# Editing a minibinder against a Sphingobacterium UPF0102 protein

The starting design is a 94-residue minibinder that sits with its strands against the target, the UPF0102 protein SAMN05421877_103179 from Sphingobacterium. All structures and outcomes here are computed, and none has been checked by experiment.

Target sequence: MENRKIRGQKGEEMAVLFLKRIGFQIIALNWRCKNLEVDIIAMDVGMLVFVEVKYRSSGNYGDHRNQISTQKMHALFRAAQAYLEESAYQVEIRFDVVCFVDNKLNYIKDAFWKY

Starting design: PRKVVEVVKIIPNEEYNRTFVNVRVRPEDDDDPDHAEKFRITIALKGDTADVSVKNQSREETFTIRRDDLEAMIRRALEKLMELFGIEGEYRIN

Predicted structure:
């Protein structure tokens, strides 16, 4: 089939291009520290943005297309904390999600807050 | 019912001439932070004025204020947050 689902490295590359197009400066891709990982780390006018890239089908999962599990949310919180400990700590942070639903990019800015 | 508007964290960023303020809004008689509505205030300096954004998860309001010391601008932003979002009660900067 010619219409393969967007996944993995291709999806992350498309997310990066989208974020650049809307003005983000990309800081890191596939950042890892021990068992912690973040798909994309970017800067949006003084705010450090931790971006999760997700892949979903619209037909089989109800409202799960843009949801992130509590487990993954807490993992992202820990990853952000680890990143800030390795770099400057004087920055506001944000968590965004780029979700591909049937190959369509859906961007959820400020998807969840830790405070 | 009366609410309490609480500053949780103030995060200056001199490089971008901005200050971010994390805010919780809770009922006066309920101090569980998980029951509070969360807001983010951004104060962006523009010469002798500041552009202010006040948002929760679903709504963002923006306005301009005169530049002042940081505490004064935060107080003005909290007062405007309460006006724009229809919040009655008090605010606290801790």

Binder Y16, R18 and F20 cover a target patch formed by V45, G46 and M47. Binder R40 forms salt bridges with target E92 and D110, while binder K38, K55 and Q57 lie against target W113, near the end of that chain.

Each variant is compared with the parent sequence, meaning the best design so far. Edits are always to the binder.

## 1. Positions 18 and 38

Q: What happens with R18->Q and K38->E?

A: The modelled interaction gets much weaker, and the starting design stays. R18, on strand 2, rests on target V45, and K38, on strand 3, lies against target W113 and Y115. The variant has no reliable pose, so the shortened side chain and the reversed charge cannot be judged separately.

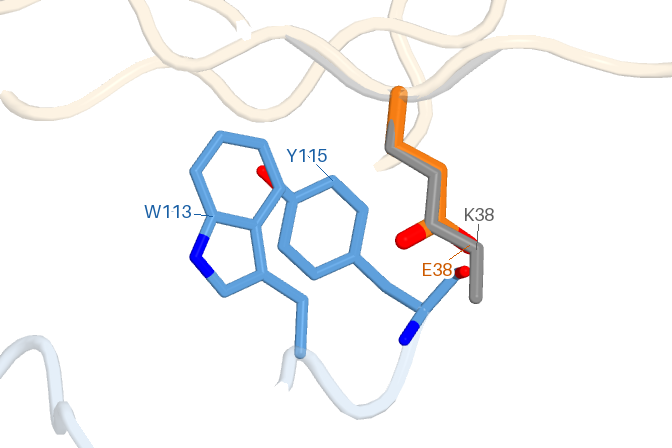
K38->E near target W113 and Y115, overlaid on the earlier pose, with the old side chain gray, the new one orange and target residues blue. Each close-up shows one of several predicted models, with close polar atoms joined by dashes; the text follows the consensus of the predictions, so the two can differ.

## 2. Positions 9, 38 and 55

Q: How do K9->R, K38->G and K55->R fare together?

A: They strengthen the modelled interaction and are all carried forward. On strand 1, R9 forms a salt bridge with target E92, where lysine had no steady contact. G38 gives up side-chain packing but still hydrogen-bonds to target Y115 through its backbone. On strand 4, R55 keeps the salt bridge to target D110 and shifts from target W113 to K109, despite their like charges. The new bridge may help, but no edit is isolated.

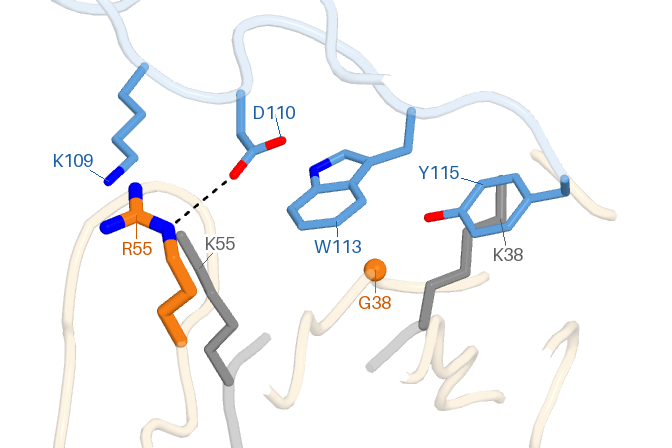
K55->R and K38->G with target K109, D110, W113 and Y115.

## 3. Position 22

Q: What does N22->L do on strand 2?

A: The modelled interaction gets weaker, so the edit is dropped. Leucine touches target E92 and Y115 but cannot make asparagine's hydrogen bond to E92. Binder R9 also loses its salt bridge, and binder R24 and G38 lose contact with target Y115. In this parent sequence, the new packing apparently does not offset those losses.

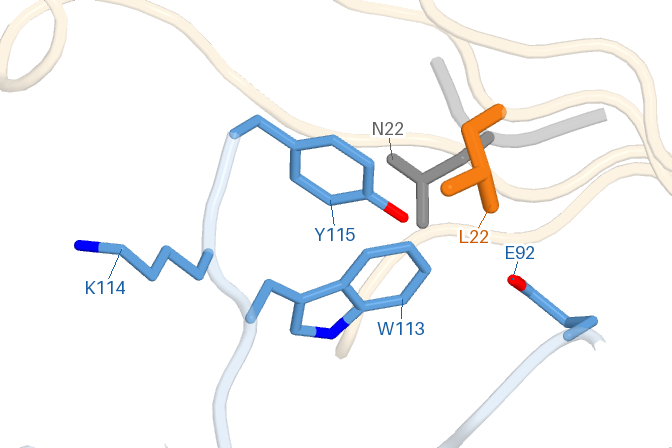
N22->L with target E92, W113, K114 and Y115.

## 4. Position 18

Q: What follows from R18->N?

A: A weaker modelled interaction, leaving the parent sequence unchanged. Asparagine hydrogen-bonds to the backbone of target V45 instead of packing against that residue. Contacts elsewhere fade too, including binder R40 against target R94. Arginine's long carbon stem may suit valine better than a short polar group does.

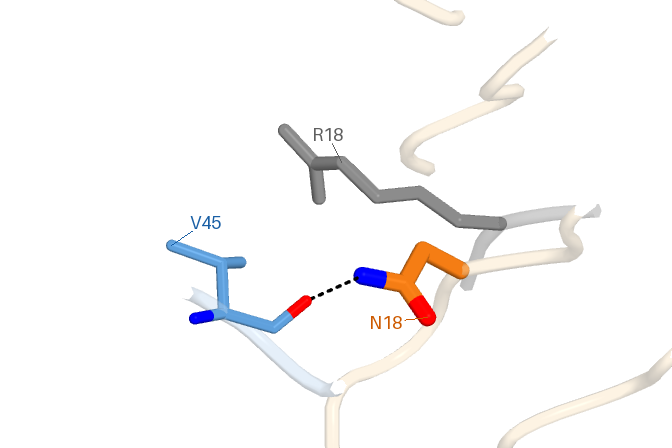
R18->N beside target V45.

## 5. Position 24

Q: How does R24->N, on strand 2, compare?

A: It weakens the modelled interaction and is not kept. Arginine lies against target Y115, whereas asparagine only grazes it, probably for lack of reach.

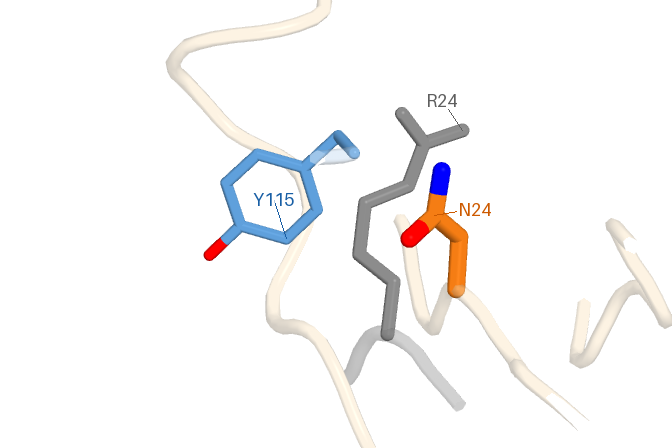
R24->N beside target Y115.

## 6. Positions 38, 40 and 55

Q: What comes of G38->Y, R40->D and R55->Q?

A: The modelled interaction becomes far weaker, and the edits are discarded. No dependable pose emerges. In the parent sequence, R40 on strand 3 pairs with target E92 and D110, and R55 also pairs with D110. Aspartate would likely repel these acids, glutamine offers no charge, and tyrosine adds bulk near target Y115. Any of these could contribute.

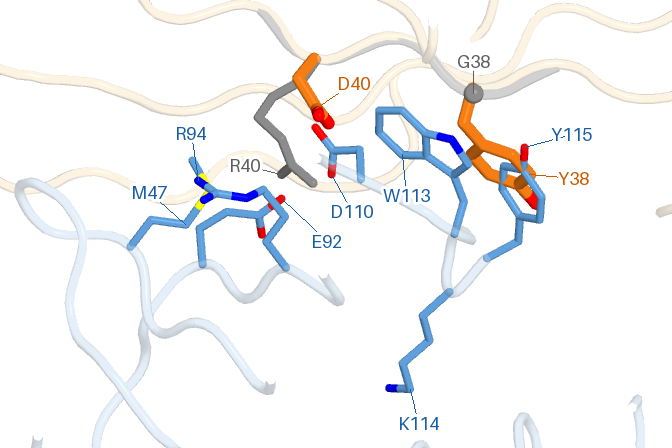
R40->D and G38->Y overlaid on the earlier pose, with target residues including E92, D110 and Y115.

## 7. Position 40

Q: What is the effect of R40->K?

A: The modelled interaction weakens, so arginine stays. Lysine retains the salt bridge to target D110 and the packing on W113, but loses target E92, M47 and R94. Charge alone seems insufficient: arginine's broad, flat tip can span two acids and lie against their neighbours.

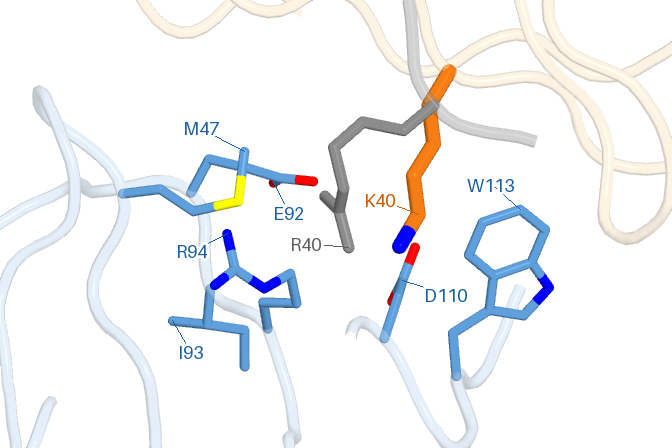
R40->K with target M47, E92, I93, R94, D110 and W113.

## 8. Position 33

Q: What happens with P33->E in a binder loop?

A: The modelled interaction gets stronger, and E33 joins the parent sequence. Both proline and glutamate only brush target Y115, so the contacts do not explain the gain.

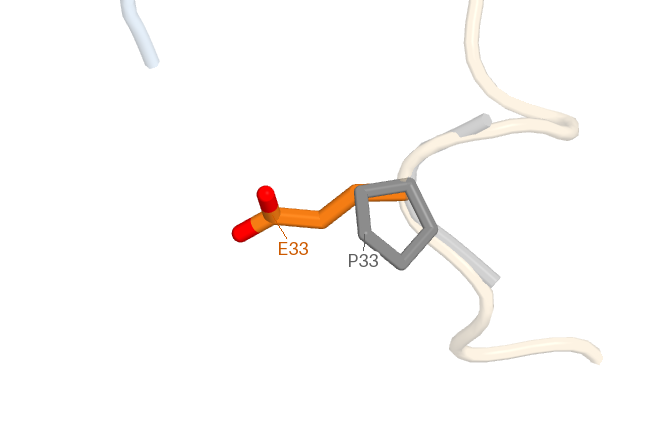
P33->E, with no target residue close enough to draw.

## 9. Positions 40 and 55

Q: How do R40->W and R55->L fare?

A: They leave the modelled interaction much weaker and are dropped. The variant finds no convincing pose. Neither hydrophobic side chain can replace the arginines' salt bridges, which plausibly leaves target D110 without a partner.

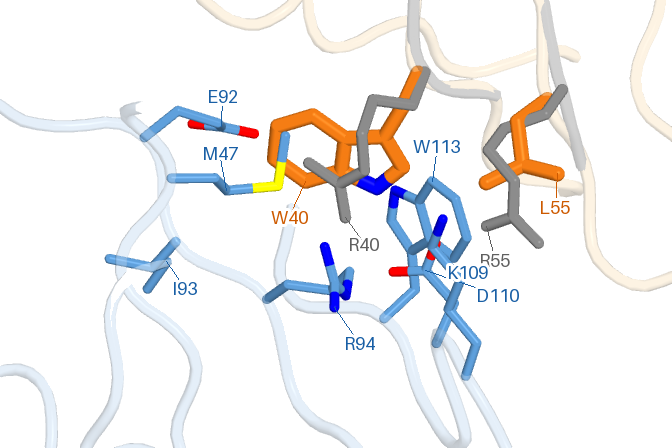
R40->W and R55->L overlaid on the earlier pose, with target residues including E92, D110 and W113.

## 10. Positions 11, 20 and 55

Q: What do I11->L, F20->W and R55->S do together?

A: The modelled interaction weakens sharply, and the parent sequence stands. On strand 1, L11 keeps target V91 and E92 but loses Q90. On strand 2, W20 touches target G46, M47 and E92, as phenylalanine does. S55 loses the salt bridge to target D110, and binder R9, N13 and N22 lose hydrogen bonds. The missing charge and the larger ring are both possible causes.

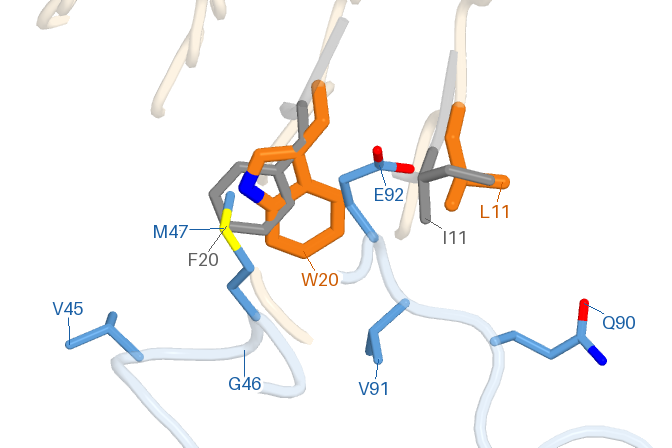
F20->W and I11->L with target V45, G46, M47, Q90, V91 and E92.

## 11. Position 18

Q: What results from R18->A?

A: A much weaker modelled interaction, so the edit is not kept. Alanine removes most of the side chain that covers target V45, and no reliable pose remains. Together with the asparagine variant, this suggests that length matters here.

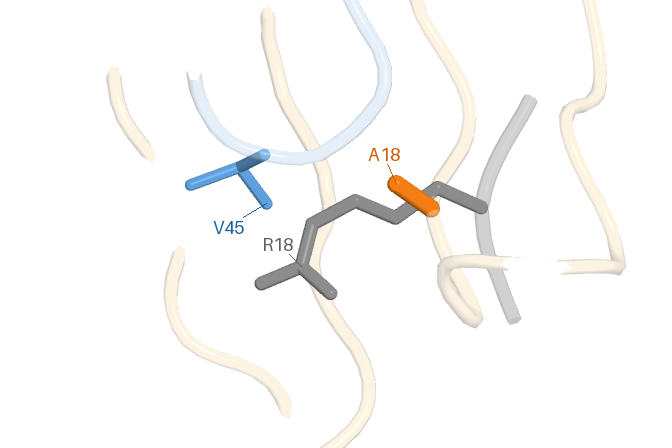
R18->A beside target V45.

## 12. Positions 11 and 55

Q: How does the pair I11->V and R55->K compare?

A: The modelled interaction gets far weaker, and neither edit is retained. V11 loses target Q90 while keeping V91 and E92. K55 still pairs with target D110 but moves from target K109 back to W113. Binder R9, N22 and G38 lose hydrogen bonds to the end of the target chain, hinting that even conservative edits can unsettle distant contacts.

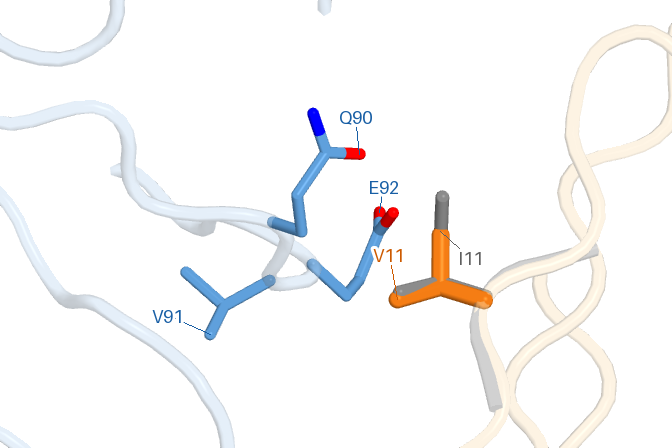
I11->V with target Q90, V91 and E92.

## 13. Positions 24, 39 and 57

Q: What follows from R24->M, F39->M and Q57->Y?

A: The modelled interaction is about as strong as before, and the parent sequence stays. M24 still lies against target Y115, and position 39, on strand 3, still only skims target W113. In a loop, Y57 trades hydrogen bonds to the backbone of target D110 and A111 for packing on H64. Gains and losses may cancel.

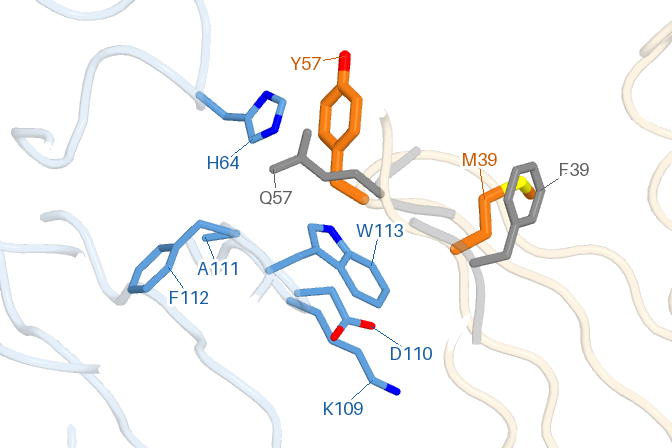
Q57->Y and F39->M with target residues including H64, D110, A111 and W113.

## 14. Position 20

Q: What does F20->L do?

A: It greatly weakens the modelled interaction and is discarded. Leucine keeps target M47 and E92 but loses G46. Binder R18 gains a hydrogen bond to the backbone of target V45, while binder R9 loses its salt bridge and I11 leaves target V91. Phenylalanine's flat ring probably fits over the glycine and helps seat the neighbouring strand.

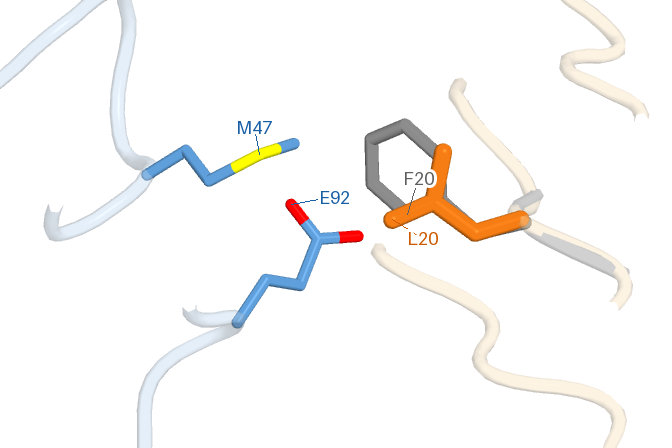
F20->L with target M47 and E92, the old binder overlaid on the new pose.

## 15. Position 24

Q: What is the effect of R24->K?

A: The modelled interaction strengthens, and K24 is carried forward. Lysine, like arginine and methionine, is long enough to lie against target Y115. The contacts do not show why it does better than arginine.

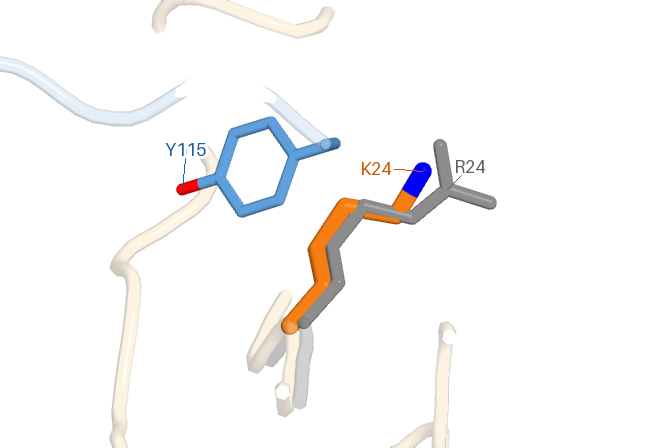
R24->K beside target Y115.

## 16. Positions 11 and 22

Q: What happens with I11->K and N22->L?

A: The modelled interaction gets stronger, and both enter the parent sequence. K11 gives up target Q90 and V91 but stays against E92, where a positive charge may help, although no salt bridge appears. L22 exchanges a hydrogen bond to target E92 for packing on W113. The same leucine edit weakened the modelled interaction in variant 3, so either its surroundings matter or K11 outweighs its cost.

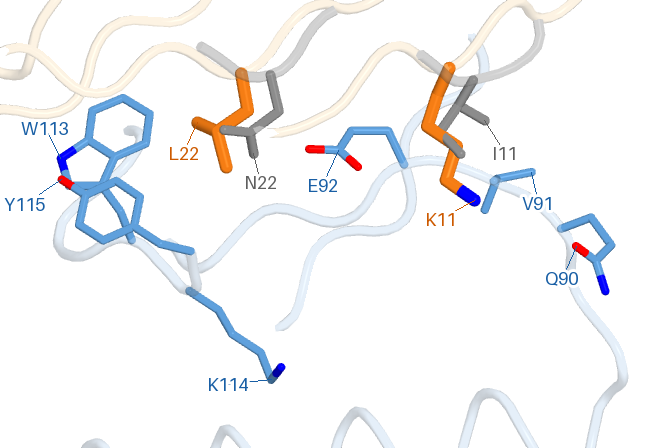
N22->L and I11->K with target residues including E92 and W113.

## 17. Positions 12, 53 and 80

Q: How do P12->T, S53->T and K80->A fare?

A: The modelled interaction is essentially unchanged, and the edits are not kept. These positions, on strand 1, strand 4 and helix 1 respectively, make no steady target contact before or after.

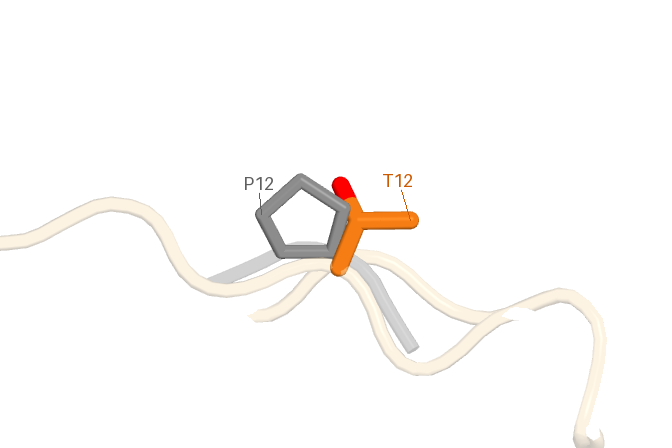
P12->T, with no target residue near enough to draw.

## The final design

Variant 16 is the best overall, with a confidently predicted interface and a much stronger modelled interaction than the starting design. It carries K9->R, I11->K, N22->L, R24->K, P33->E, K38->G and K55->R.

Final sequence: PRKVVEVVRIKPNEEYNRTFVLVKVRPEDDDDEDHAEGFRITIALKGDTADVSVRNQSREETFTIRRDDLEAMIRRALEKLMELFGIEGEYRIN

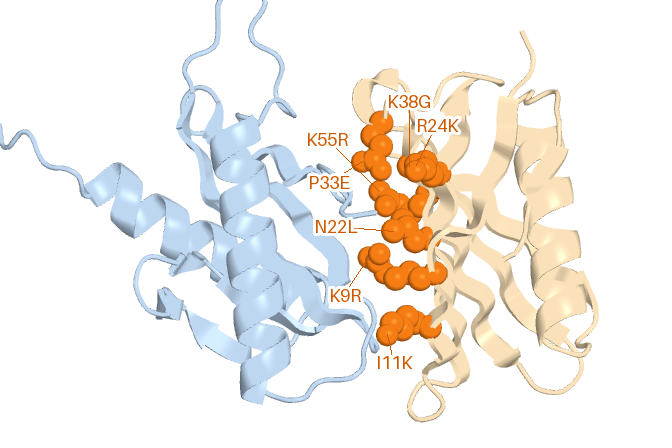
The final complex, with the target pale blue, the binder pale orange and side chains that differ from the start as orange spheres.

## What this target wants

The predictions favor positive side chains facing target E92 and D110. Binder R40 bridges both, and even lysine falls short there. R9 and R55 supply further salt bridges, though neither was tested alone.

Over target V45, G46 and M47, the predictions favor a long arginine at binder position 18 and phenylalanine at 20, alongside Y16 and the hydrogen bond from N13. Target Y115 suits a long side chain at binder position 24, with lysine best among those tried. Binder L22 on target W113 is favored only in the sequence that also carries K11, and E33 helps for reasons that remain unclear.

The models argue against shortening positions 18 or 24, removing the ring at 20, and combinations that strip the positive charge from 40 or 55.